# Fitting a nanobody to a charged helical surface

Acidic side chains are hard to cover. Water solvates them well, so a binder that displaces it must supply hydrogen bonds or opposite charges, while still fitting the greasy groups nearby. This site, on a DNA-binding protein from the Bacillus cereus group, posed that problem: its helices mix aspartates and glutamates with alanine, isoleucine and phenylalanine.

Target sequence: MKQVTNSEEWFDLADFDLNSAKFLTAMKPFPAAIICYHCQQSAEKFLKGLLAYYGEPIIKTHNLFTLTKVCMKHDESFRALLDDCIVLNDYGVDVRYASHEEVNEDDTKEAIISAENIRGFILNKIKK

Starting nanobody: EVQLVESGGGLVQAGGSLRLSCVASGILFEIYNMAWYRQPPGNERDWVATIGKKSTYYADSVKGRFTVSRDNAKNTLYLQMNSLEPEDTATYYCWDQASNIWGQGTLVTVSS

Predicted complex (target, then binder):
Amino acid sequence: MKQVTNSEEWFDLADFDLNSAKFLTAMKPFPAAIICYHCQQSAEKFLKGLLAYYGEPIIKTHNLFTLTKVCMKHDESFRALLDDCIVLNDYGVDVRYASHEEVNEDDTKEAIISAENIRGFILNKIKK
Amino acid sequence: EVQLVESGGGLVQAGGSLRLSCVASGILFEIYNMAWYRQPPGNERDWVATIGKKSTYYADSVKGRFTVSRDNAKNTLYLQMNSLEPEDTATYYCWDQASNIWGQGTLVTVSS
């Protein structure tokens, strides 16, 4: 139970990233890469918050698959988040070095949905 | 608002097959992560299978026997259950991850 407050801090930070991503969709010029970055950051922080909830040590990584695999040790249903990790994982690196030369508006819609999927999954698991 | 309606449950002999359906309404167009869960009598809901945009995922207890699929044109999620065993007896629920909405459930009873 000691990590409940720490997990809540992670979740608050994760929601700040996701809300920022959604707010940026109204910006001109449209900042697609920045939106996707914040979506990945939201997912990363939700996963880290869940690991804190489980009492796991903080893992210093941007790799969503690494974080999700640790979650799967606690609950195999987290395997279902791997598609969302595929969508988001590469956005978590410096956009100058990402393999995506151009990120378009359809990419941002997919990224927001994937971040929301991870958010919803994690928050529903801890409501028990 | 989202509504989910499961169907296809019933009584089946061990070794038999059933196909469950979950019809979604109120979901705008694309169903992202949807899942099947089951609640054996007197127990908690257990995860069965999830279908994402690109891949499908299964609990170890059903892998190789159950197949999740969907028809996005009909907003319908399916669970094909083969080689059914008495321990598969449960109320099966459809779940939409994005809305956190559950269906009412459909009872599957597997007899020996």

All structures and binding outcomes here were computed, not measured. Residues are numbered sequentially along each chain, without an antibody numbering scheme. A script chose the nanobody substitutions, applying each set to the best design so far, the incumbent.

At the start, CDR2 and the framework lay along the target's Glu76 to Asp83, CDR1 met its Asp84 and Ile113, and CDR3 covered its Asn117, Phe121 and Asn124.

## The three loops

Y57I with Q97K made a poorer predicted binder. In CDR2, Tyr57 had rested on the target's Arg79, Ala80, Leu82 and Asp83, also hydrogen bonding to the aspartate. In CDR3, Gln97 had bonded to the target's Asn117 backbone and touched Phe121. The variant could not be placed reliably. Isoleucine has no side-chain donor and lysine brought charge beside a nonpolar ring, so either could have been responsible.

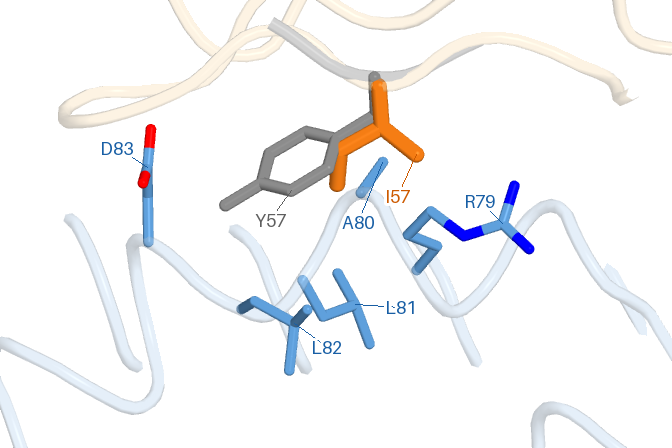
Y57I overlaid on the earlier pose, with the old side chain gray, the new one orange, and target residues including Arg79, Ala80 and Asp83 blue. Each close-up shows one of several predicted models, with close polar atoms joined by dashes; a bond that most other predictions lack is treated as absent in the text.

Y32R plus G52Q scored below the incumbent. CDR1's Tyr32 had leaned on the target's Ile113, while CDR2's Gly52 only grazed its Asp83. The new binding mode was uncertain. Arginine may have suited the hydrophobic contact less well, or glutamine may have crowded a spot that had held no side chain.

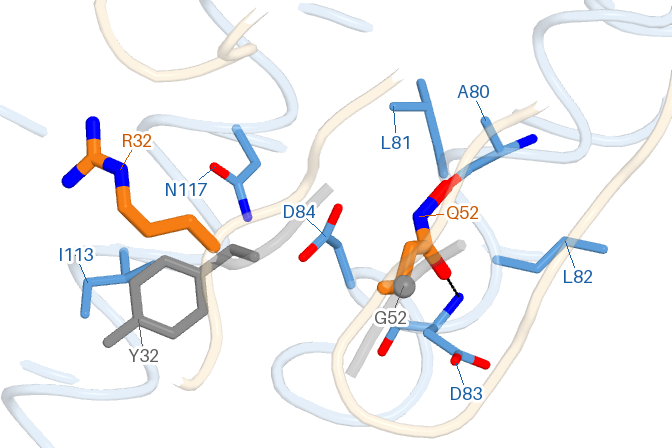
G52Q and Y32R with target residues including Asp83, Asp84 and Ile113.

The pairing of Y32V and A59H was predicted to be deleterious, and left no dependable pose. Valine stayed hydrophobic but may have been too short to reach the target's Ile113. Histidine also added bulk in CDR2, where Ala59 had just brushed the target's Glu76.

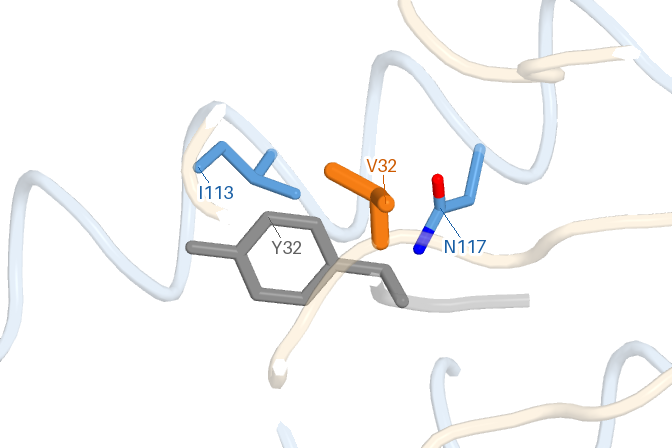
Y32V near the target's Ile113 and Asn117.

## CDR2 and the target's charges

K53R with Y58D gave a better predicted binder and became the incumbent. Lys53 had formed a salt bridge with the target's Glu110. Arg53 instead paired with its Asp84 and hydrogen bonded to Ser114, while the nanobody's Lys54 took over Glu110. Asp58 kept the backbone bond that Tyr58 had made to the target's Arg79. Engaging both acids plausibly outweighed the loss of packing by Tyr32 on the target's Ile113 and by Gln97 on its Asn117, though neither substitution was tested alone.

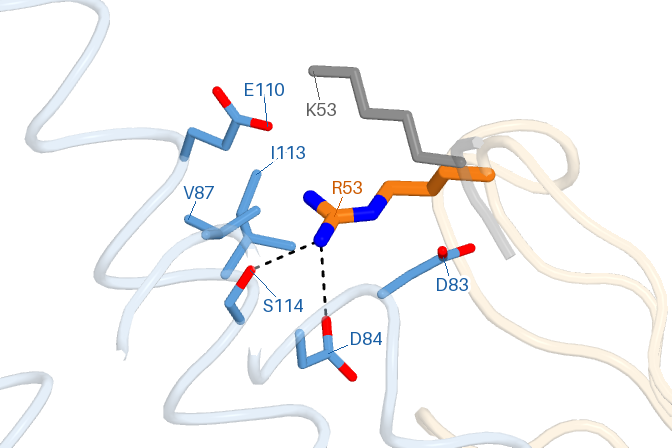
K53R among the target's Asp84, Glu110 and Ser114.

## Around Asn117 and Phe121

T56A and Q97F together scored above the incumbent and were carried forward. Position 56 in CDR2 made no lasting contact as either residue. Phe97 gave up glutamine's hydrogen bond but packed against the target's Leu81, Asn117 and Phe121, a largely nonpolar pocket suited to a ring. In CDR1, Tyr32 regained the target's Ile113 and Asn33 engaged its Asn117. Meanwhile Tyr57 lost some packing and the nanobody's Asp60 lost its salt bridge to the target's Arg79. The new ring seemed the likelier source of the gain, without being isolated.

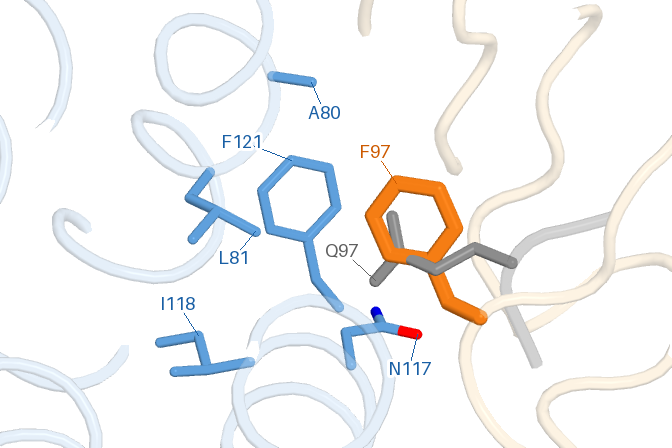
Q97F beside the target's Leu81, Asn117 and Phe121.

Combining Y57K with F97L was predicted to be very harmful. No trustworthy pose emerged after both rings were removed, Tyr57 from the target's Arg79, Ala80 and Asp83, and Phe97 from its pocket. Leucine preserved hydrophobicity but not the flat face, which may have mattered beside the target's Phe121.

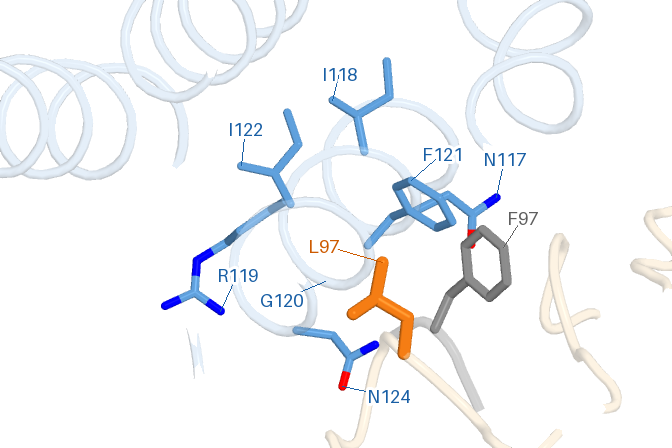
F97L overlaid on the earlier pose, near the target's Asn117 and Phe121.

With N33Y and R53T, the design scored far below the incumbent. Asn33 had hydrogen bonded to the target's Asp84 and Asn117, and Arg53 had by now paired with its Glu110. The variant's placement was unresolved. Tyrosine probably could not reproduce the compact amide's bonds, and threonine could form no salt bridge.

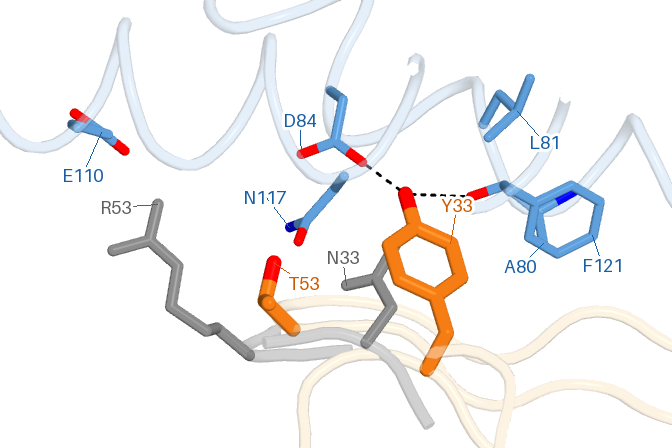
N33Y and R53T with the target's Asp84, Glu110 and Asn117.

## The aromatic contacts and their neighbors

Y32F alongside D58A yielded a poorer predicted binder. Phe32 still lay against the target's Ile113 but lacked the hydrogen bond Tyr32 had been making to Glu116. Ala58 only skimmed the target's Arg79, where Asp58 had made a backbone bond. Alanine has the same backbone groups, so that loss suggested a local shift. Either missing bond could have contributed.

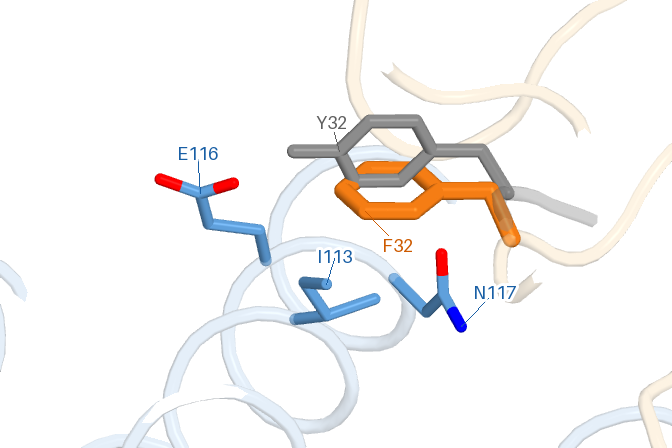
Y32F beside the target's Ile113 and Glu116.

The CDR3 substitutions W95Y and F97A were predicted to be strongly deleterious. Trp95 had spread across the target's Gly120, Phe121 and Asn124, with Phe97 flanking the same phenylalanine. Shrinking both presumably left too little surface to hold this patch, and no convincing complex was found.

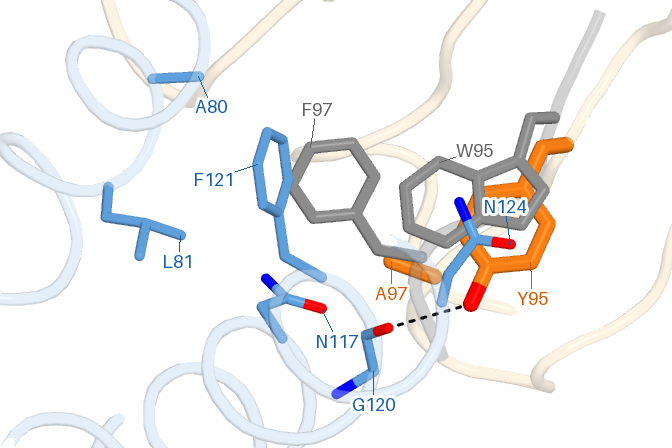
W95Y and F97A around the target's Gly120, Phe121 and Asn124.

Y57K, this time with W95Q, produced a much poorer predicted binder. Lys57 kept tyrosine's packing on the target's Arg79 and Ala80 and replaced its hydrogen bond to Asp83 with a salt bridge. Gln95, however, retained only a glancing contact with the target's Asn124. That pointed toward the missing tryptophan as the larger cost. Glycine leaves an open stretch of helix that a broad indole can cover and a slim amide cannot.

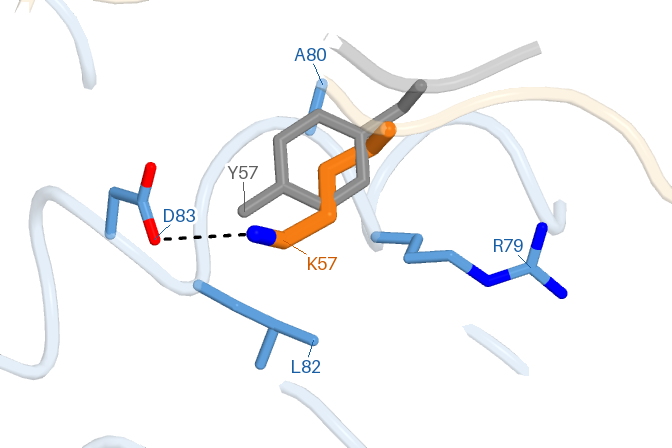
Y57K with the target's Arg79, Ala80 and Asp83.

Y32W plus A98K scored well below the incumbent, with an indeterminate pose. Tryptophan removed the hydroxyl that had reached the target's Glu116 and put a larger ring at Ile113. CDR3's Ala98 had scarcely met that glutamate, and although lysine offered a complementary charge, the pair showed no benefit from it.

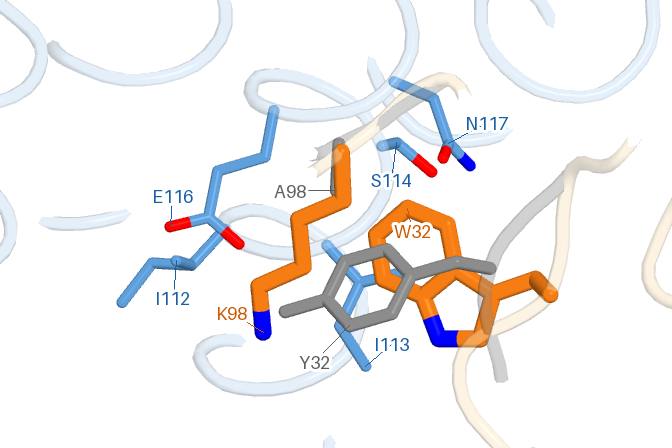
Y32W and A98K overlaid on the earlier pose, near the target's Ile113 and Glu116.

## Around Asp83 and Glu116

Y57F with D58Y was predicted to be highly harmful, and the complex could not be modelled with confidence. Phenylalanine removed the hydroxyl that Tyr57 had offered the target's Asp83. Position 58, whose backbone had bonded to the target's Arg79, reverted to its original residue. Since Tyr58 had supported a pose at the start, suspicion fell on the hydroxyl, although the reversion could also have undone an earlier gain.

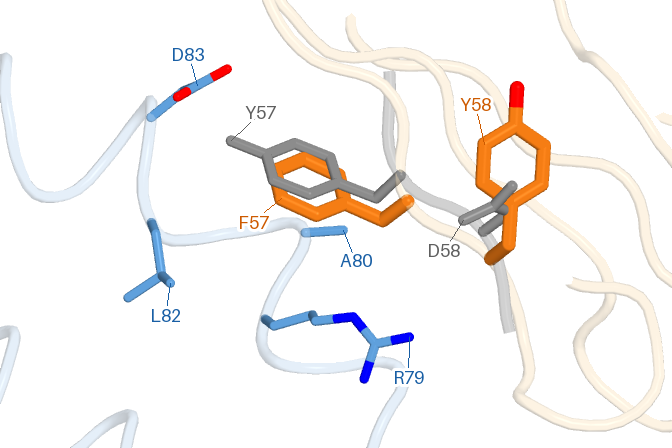
Y57F and D58Y beside the target's Arg79 and Asp83.

S55R and W95E made a far poorer predicted binder. CDR2's Ser55 had hydrogen bonded to the target's Asp83. Arginine matched that acid in charge but was much larger, while glutamate replaced the indole on the target's Gly120 and Phe121 with a carboxylate that is costly to bury. No reliable pose remained to separate the effects.

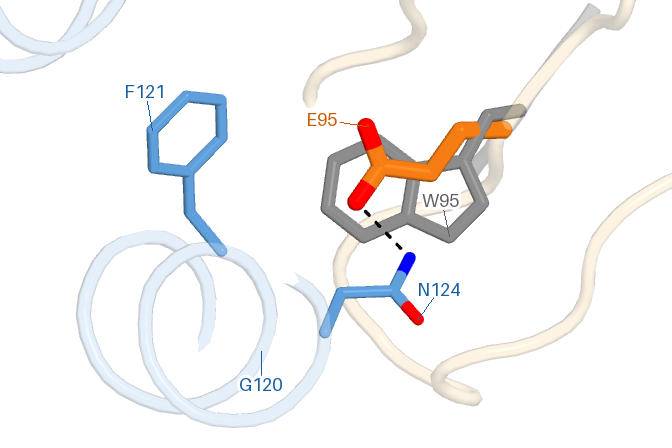
W95E near the target's Gly120, Phe121 and Asn124.

S55V alone scored far below the incumbent and had no well-defined binding mode. Valine exchanged the hydroxyl bonded to the target's Asp83 for a branched, nonpolar group. Together with the arginine result, this suggested that the position needed to be both small and able to donate a hydrogen bond.

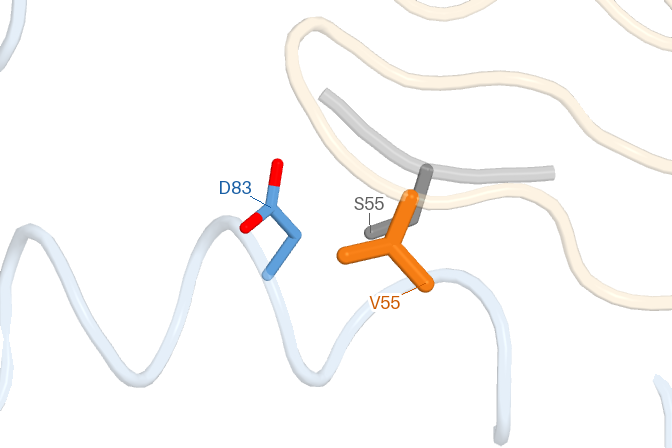
S55V next to the target's Asp83.

In CDR3, F97R with A98N was predicted to be severely deleterious. Arginine put a charge where Phe97 had nestled against the target's Leu81 and Phe121, and asparagine enlarged a residue that had hardly reached its Glu116. The pose was uncertain, but a charge in that nonpolar pocket seemed the likelier problem.

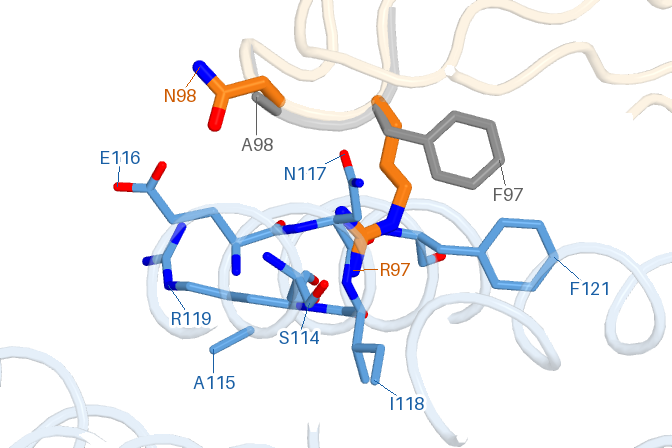
F97R and A98N overlaid on the earlier pose, near the target's Glu116, Asn117 and Phe121.

## The edges of the interface

F29V alone scored far above the incumbent and replaced it. Neither phenylalanine nor valine at this CDR1 position had any sustained contact with the target. Elsewhere, Tyr57 recovered its packing on the target's Asp83 and Asp60 its salt bridge to Arg79, while Phe97 lost touch with the target's Leu81. These shifts did not readily explain so large a gain. The smaller residue may have let the loop settle differently.

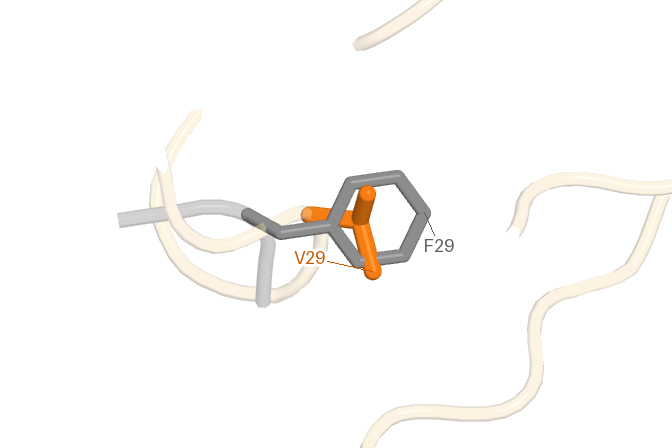
F29V, with no target residue close enough to be drawn.

R53N with D58E was predicted to be neutral, so the incumbent stayed. By this point Arg53 only brushed the target's Glu110 and Ile113, and Asn53 was similarly marginal near Asp83 and Glu110. Glu58 preserved both the negative charge and the backbone bond to the target's Arg79. A positive charge at position 53 appeared dispensable in this setting.

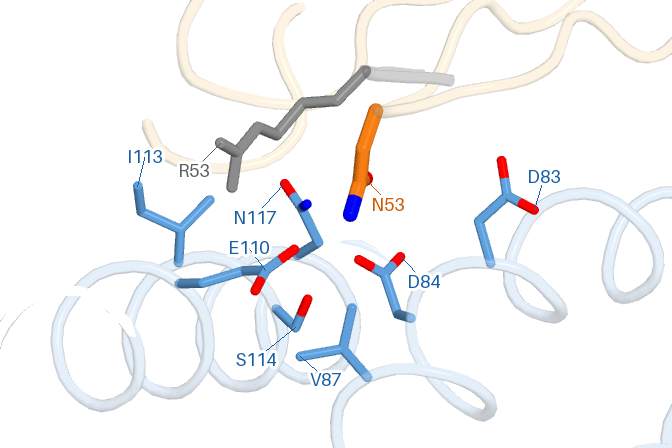
R53N near the target's Asp83, Glu110 and Ile113.

## What the target wants

The best design carried F29V, K53R, T56A, Y58D and Q97F. It was a far better predicted binder than the start, with a confidently modelled interface.

Final nanobody: EVQLVESGGGLVQAGGSLRLSCVASGILVEIYNMAWYRQPPGNERDWVATIGRKSAYDADSVKGRFTVSRDNAKNTLYLQMNSLEPEDTATYYCWDFASNIWGQGTLVTVSS

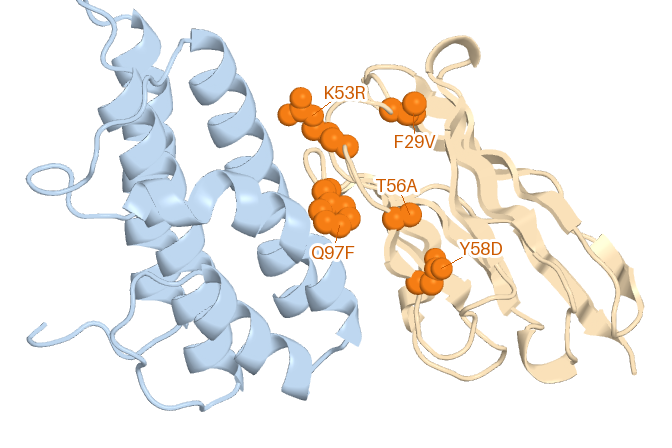
The final complex, with the target pale blue, the nanobody pale orange and the side chains that differ from the start as orange spheres.

The predictions favored hydrogen-bond donors for the target's acids: a small hydroxyl at Ser55 and a ring bearing one at Tyr57, both for Asp83, and a compact amide at Asn33 between Asp84 and Asn117. They favored broad aromatics on the other helix, with Tyr32 against the target's Ile113, and Trp95 and Phe97 around its Phe121. The nanobody's Trp47, Thr50 and Asp60 held the target's Glu76 to Ala80 stretch but were never varied.

Away from that core, the models preferred valine to phenylalanine at nanobody position 29, accepted either acid at 58, and tolerated asparagine at 53. They argued against shrinking the CDR3 rings, putting charges in their place, or removing the hydroxyls facing the target's Asp83. Most of this evidence came from paired substitutions, so the firmest single-residue advice from the predictions was valine at 29 and serine rather than valine at 55.